# Reshaping a minibinder against a bacterial YbhB/YbcL protein

The surface this binder covered was made mostly of loops, with tryptophan, phenylalanine and proline side chains set among charged residues and exposed backbone. It belongs to a bacterial Raf kinase inhibitor-like protein of the YbhB/YbcL family. No binding measurements enter this account; every structure and outcome is a prediction.

The target sequence, possibly one domain of the full protein: MSAVLVEGGRFHPEQVYNRSGCQGKNISPDLRWTPPPDATRSLAVTMFDPDAPSGHGWWHWAIFNLPPQTRNLPAGAGSPGRARTLGTAVRQARNDFGDTGYSGPCPPAGDHPHRYVITVYALDVPEVTAAQKTLNAAAVASELERHSLAKTTLTAGYGG

The starting binder, 82 residues long: RLRPISAREAMMRGLALRPSRPLTPEQLAELNLEPVPSRDSSWFVVRQREPDGSPPANRPTLRDLEEYLERFGGIRLYADAD

The binder's first helix lay against target W58 and the C106–D111 loop. Its third helix met target R94–D99 and Y17–S20, and binder loop residues reached target H56 and D96. Each design below added substitutions to the best design so far, and only an improvement was carried forward.

## R13K

Against the starting design, R13K was predicted to leave a poorer binder. In the first helix, binder R13 had packed against target P53 and P108, hydrogen-bonded to the A109 backbone and formed a salt bridge with D111. Lysine kept only the P108 contact. The charge was unchanged, so the loss probably reflects arginine's longer reach and its broad guanidinium group, which can serve two partners at once.

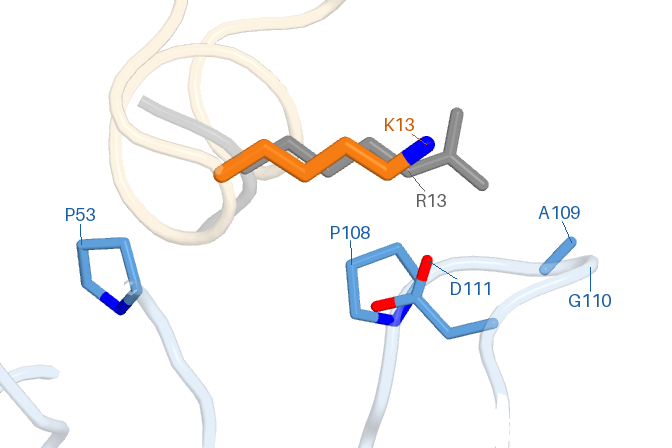
R13K beside target P53, P108, A109 and D111, with the old side chain in gray, the new one in orange and target residues in blue. Throughout, dashed lines are the polar contacts of just the one model drawn; some don't hold up in repeat predictions, and the text doesn't count them.

## R59A

In the modelled complex, R59A was roughly neutral for affinity. Binder R59, in a loop, had rested against target D96 and A138 and formed a salt bridge with D96. Alanine made no lasting contact, and binder T61 also lost its packing against D96. Exposed salt bridges often contribute little because water competes for both charges, which may apply here.

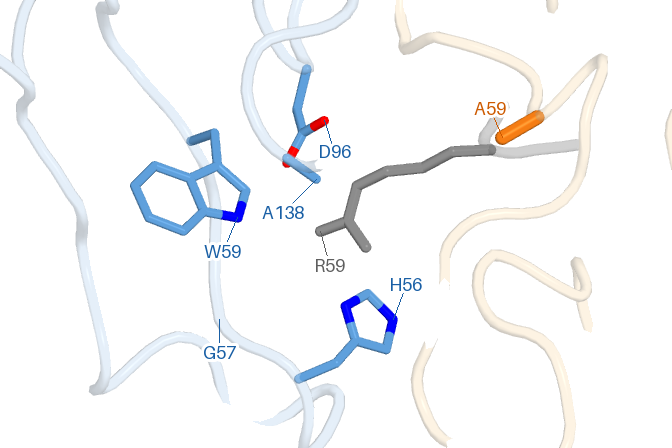
R59A with target H56, G57, D96 and A138.

## R59P + T61V

The predicted verdict on R59P + T61V was little change. Proline gave up the target D96 and A138 contacts and touched N136 instead. Valine, close to threonine in shape, kept binder position 61 against target D96 and G98. Again the R59 salt bridge looked dispensable, and the starting design stayed in place.

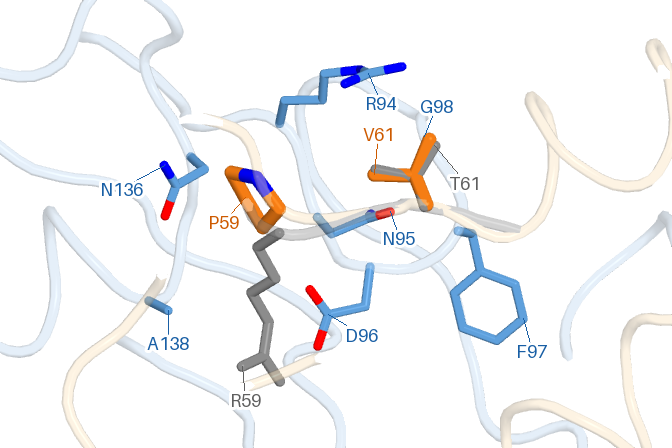
R59P + T61V with target D96, G98, N136 and A138.

## N32Q

With N32Q, binding was expected to be stronger than the starting design's. Neither asparagine nor the longer glutamine made steady target contact from this binder loop. Elsewhere, binder R49 gained a hydrogen bond to the target G55 backbone. An indirect effect on the binder's shape is possible, but the contacts do not establish one. N32Q was carried forward.

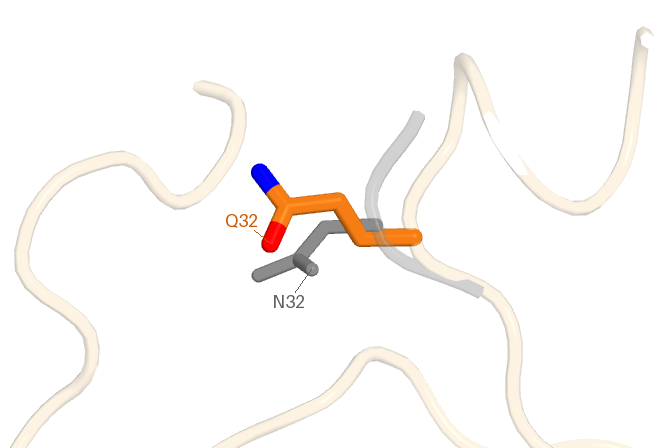
N32Q, with no target residue close enough to draw.

## R8E + R13S + E66D

R8E + R13S + E66D was predicted to make a far poorer binder than the best design so far, and the variant could not be placed reliably on the target. In the parent, binder R8 hydrogen-bonded to the backbone of target S20, C106 and P107, R13 held A109 and D111, and E66 bonded to S20. Glutamate cannot donate arginine's hydrogen bonds, serine is much shorter, and aspartate has less reach than glutamate. Any of these could have contributed.

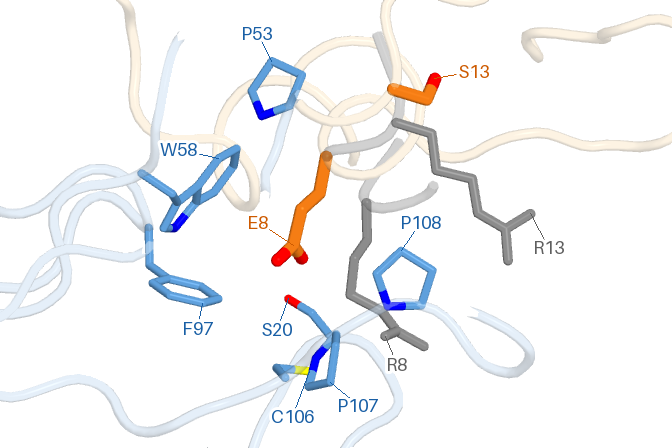
R8E and R13S, laid onto the earlier design's pose, with target S20, C106, P107 and P108.

## A7V + M11Y + R59I

A7V + M11Y + R59I sharply reduced predicted affinity, and no trustworthy binding arrangement emerged. Binder A7 had made no steady contact, M11 had packed against target W58, and R59 had bonded to D96 and the G57 backbone. Since R59 had tolerated replacement before, suspicion falls on the bulkier first-helix residues, though none of the three substitutions was isolated.

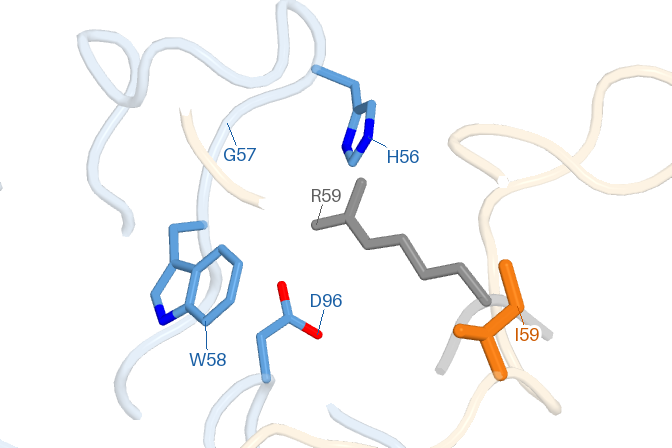
R59I with target H56, G57, W58 and D96.

## M11L + Q48A

For M11L + Q48A, the computed verdict was a large loss. Leucine still packed against target W58, and binder loop position 48 only grazed H56 before and after. However, binder M12 lost its contact with target C106, and R49 lost its hydrogen bond to H56. Branched leucine may have seated the helix differently from flexible methionine, but Q48A could also be responsible.

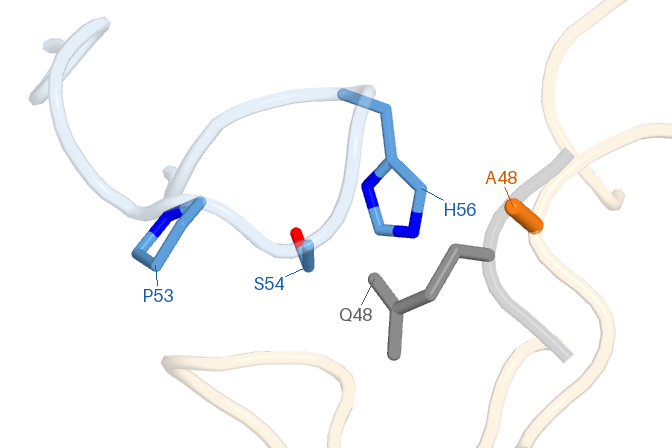
Q48A with target P53, S54 and H56.

## M11W + N58S

We would expect much weaker binding from M11W + N58S than from the best design so far. Tryptophan kept the contact with target W58, while binder loop position 58 stayed off the target. Binder M12 again lost target C106 and R49 lost H56, despite new packing by R13, R59 and R63. Every M11 replacement had now accompanied a large predicted loss, suggesting that methionine's slim shape suits this spot, although each came with other substitutions.

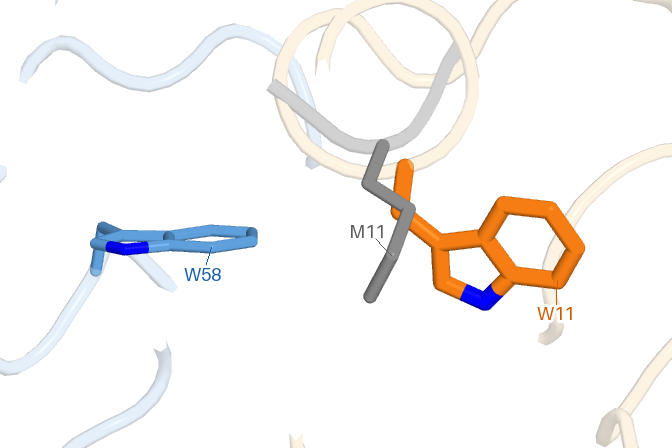
M11W beside target W58.

## L17F

Compared with the best design so far, L17F was predicted to give a poorer binder. This position, in the binder's second strand, made no steady target contact with either side chain, and binder Q48 even gained a backbone hydrogen bond to target H56. The contacts do not explain the loss; the larger ring may have fitted the binder's own fold less well.

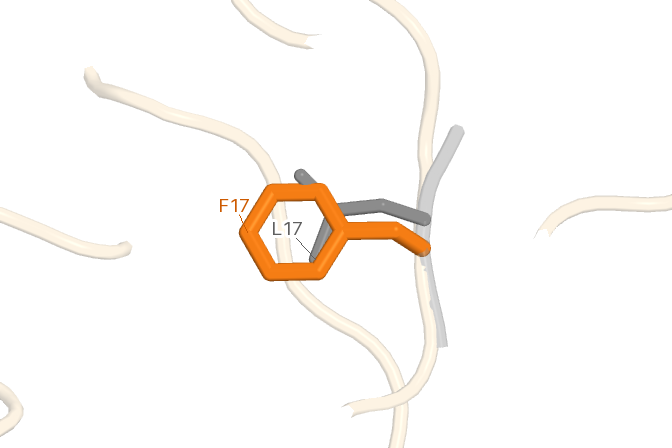
L17F, with no target residue within drawing range.

## G14K + R63K

In the model, G14K + R63K lowered affinity greatly. Binder G14, in the loop after the first helix, had brushed target P53, and lysine lost that touch. In the third helix, K63 retained arginine's backbone hydrogen bond with target F97 and salt bridge with D99. Meanwhile, binder M12 lost target F97 and C106, and R49 lost its bond to H56. Glycine may allow a turn that positions the first helix, but the two substitutions cannot be separated.

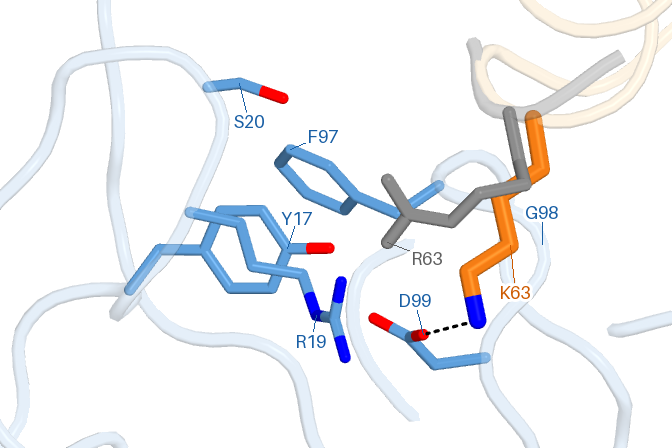
R63K with target Y17, R19, F97 and D99.

## P56L + L65M

P56L + L65M came out as a predicted gain. Neither binder position, 56 in a loop or 65 in the third helix, made steady target contact before or after. The only contact change was a lost backbone hydrogen bond between binder A57 and target N136, which does not account for the improvement. A freer loop or better internal packing might. Both substitutions were carried forward alongside N32Q.

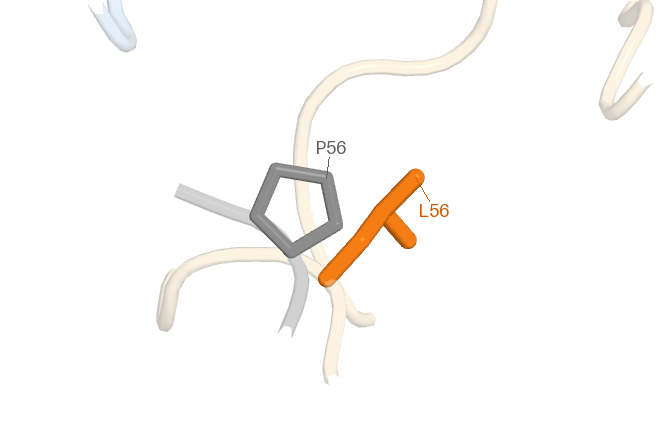
P56L, with no target residue near enough to show.

## E66F

Binding by the E66F variant was expected to be far weaker than that of the best design so far. Glutamate and phenylalanine both just skimmed target S20 from the third helix. Nearby, binder R63 lost its hydrogen bond to target Y17 and its packing against R19. Glutamate may help orient R63 and offset the positive charge around R19, which an uncharged ring could not do.

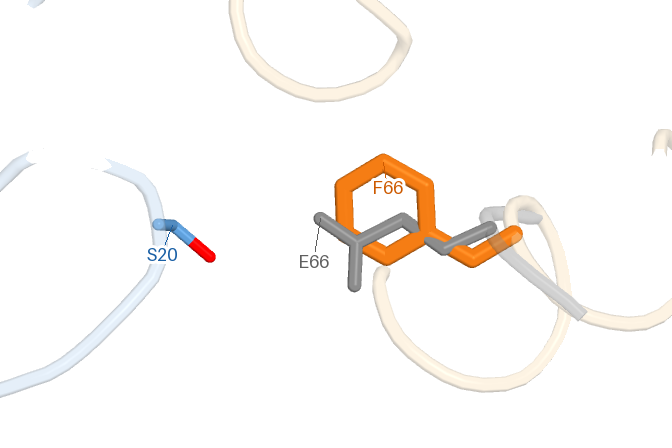
E66F beside target S20.

## R8I + Q48E

R8I + Q48E was predicted to leave a weaker binder. Isoleucine still packed against target C106 but could not make arginine's hydrogen bonds to the S20, C106 and P107 backbone. Binder E48 sat more closely against target S54–H56 and bonded to the G55 backbone, while R49 and R59 lost their bonds to G55 and G57. The missing donor at position 8 is a plausible cause, though not an isolated one.

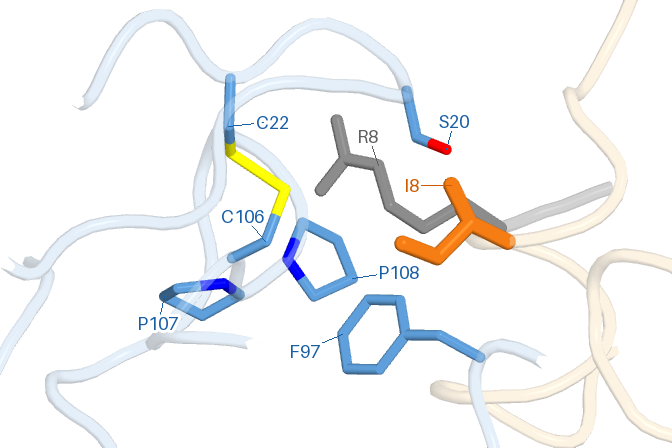
R8I with target S20, C106 and P107.

## R8K + M12L + Q48E

Together, R8K + M12L + Q48E left modelled affinity about level, and they were not retained. Lysine kept the hydrogen bonds to the target S20 and C106 backbone, losing the one to P107. Binder L12 held on to target W58 and P108 but gave up methionine's contacts with A52 and F97. E48 packed against P53 and H56 and hydrogen-bonded to H56. Because Q48E appeared in the previous design too, the contrast supports a positively charged donor at position 8.

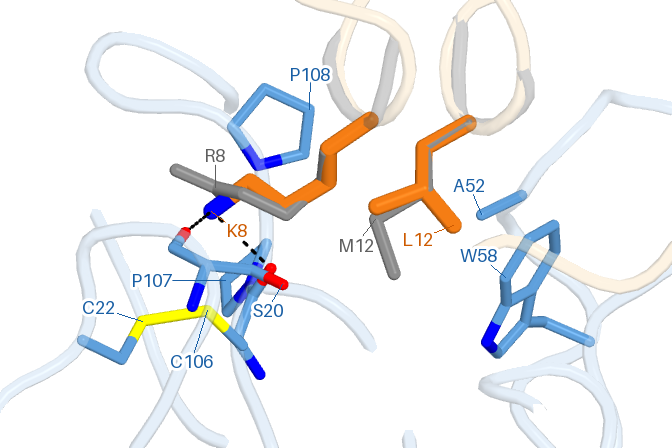
R8K and M12L with target S20, A52, W58, C106 and P108.

## L15I + N58R + P60L

The computed verdict on L15I + N58R + P60L was a gain. All three are binder loop positions, and none made steady target contact in either form. Binder Q48 gained packing against target P53, and R59 against A138. The new residues on either side of R59 may have adjusted its loop, but no single substitution can be credited. All three were carried forward.

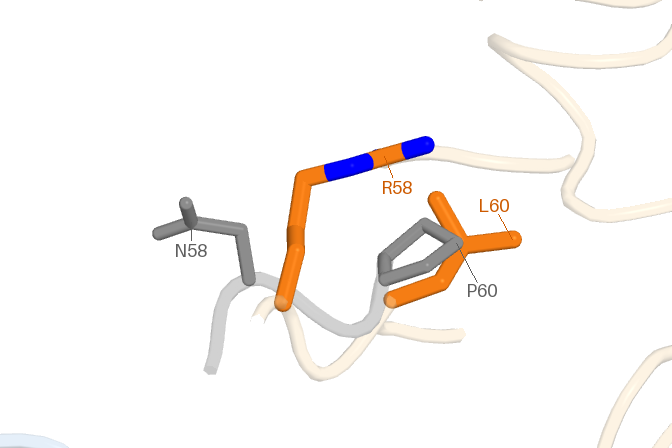
N58R and P60L, with no target residue close enough to include.

## R13H

With R13H, we would expect much weaker binding than with the best design so far. Histidine packed against target P108 and D111 and hydrogen-bonded to D111, but the salt bridge and the A109 backbone bond disappeared. Binder M12 also lost target F97. As with lysine, a shorter side chain apparently could not serve both A109 and D111, and histidine is mostly uncharged as well.

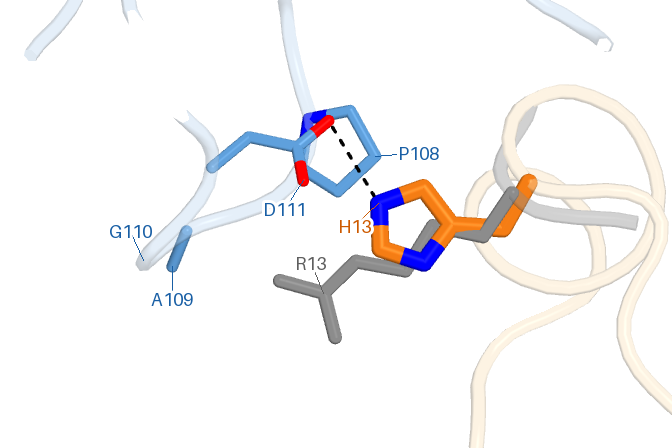
R13H with target P108, A109 and D111.

## D64N

D64N was predicted to leave binding about the same and was not kept. Binder D64, in the third helix, had formed a salt bridge with target R94, whereas neutral asparagine made no steady contact. This charge pair seemed to add little.

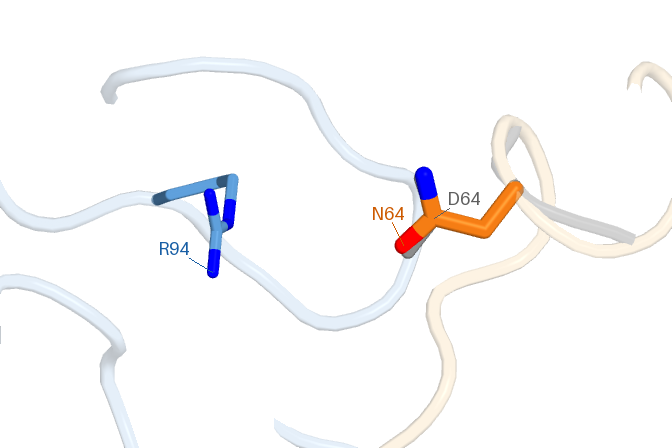
D64N beside target R94.

## The final design

The best design overall carried L15I + N32Q + P56L + N58R + P60L + L65M. It was predicted to bind far better than the start, with a confidently modelled interface, although none of these six residues made steady contact with the target.

Its sequence: RLRPISAREAMMRGIALRPSRPLTPEQLAELQLEPVPSRDSSWFVVRQREPDGSPLARRLTLRDMEEYLERFGGIRLYADAD

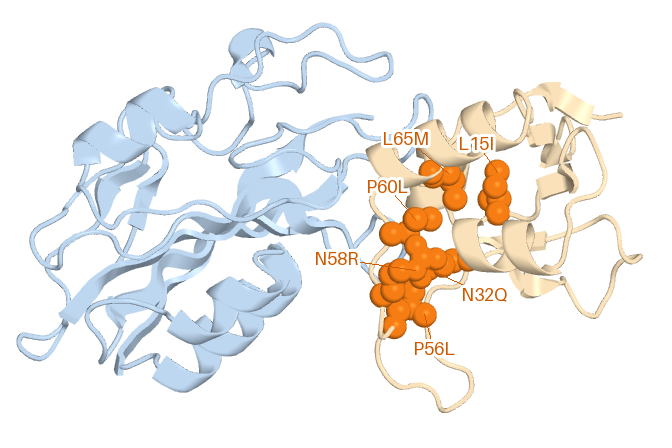
The final complex, with the target in pale blue, the binder in pale orange and side chains that differ from the start as orange spheres.

## What this target wants from a binder

The predictions favor arginine at binder position 13, spanning the target A109 backbone and D111. At position 8 they favor a long, positive hydrogen-bond donor for the backbone around target S20 and C106: arginine, or perhaps lysine.

Binder M11, M12 and L62 supplied the hydrophobic contact with target W58, with M12 and L62 also reaching F97. Methionine looked safest at 11, leucine was tolerated at 12 in one combination, and L62 went untested. Binder R63 tied the third helix to target Y17, F97 and D99, and the predictions favor keeping it along with G14 and E66, though only E66 was changed alone.

The substitutions to avoid, on this computed evidence, are shorter side chains at 13, aromatic rings at 17 or 66, and probably acidic or hydrophobic residues at 8. The salt bridges from binder R59 and D64 appeared optional. The predicted gains came from positions off the contact surface, mostly in loops, with the contacting side chains left intact.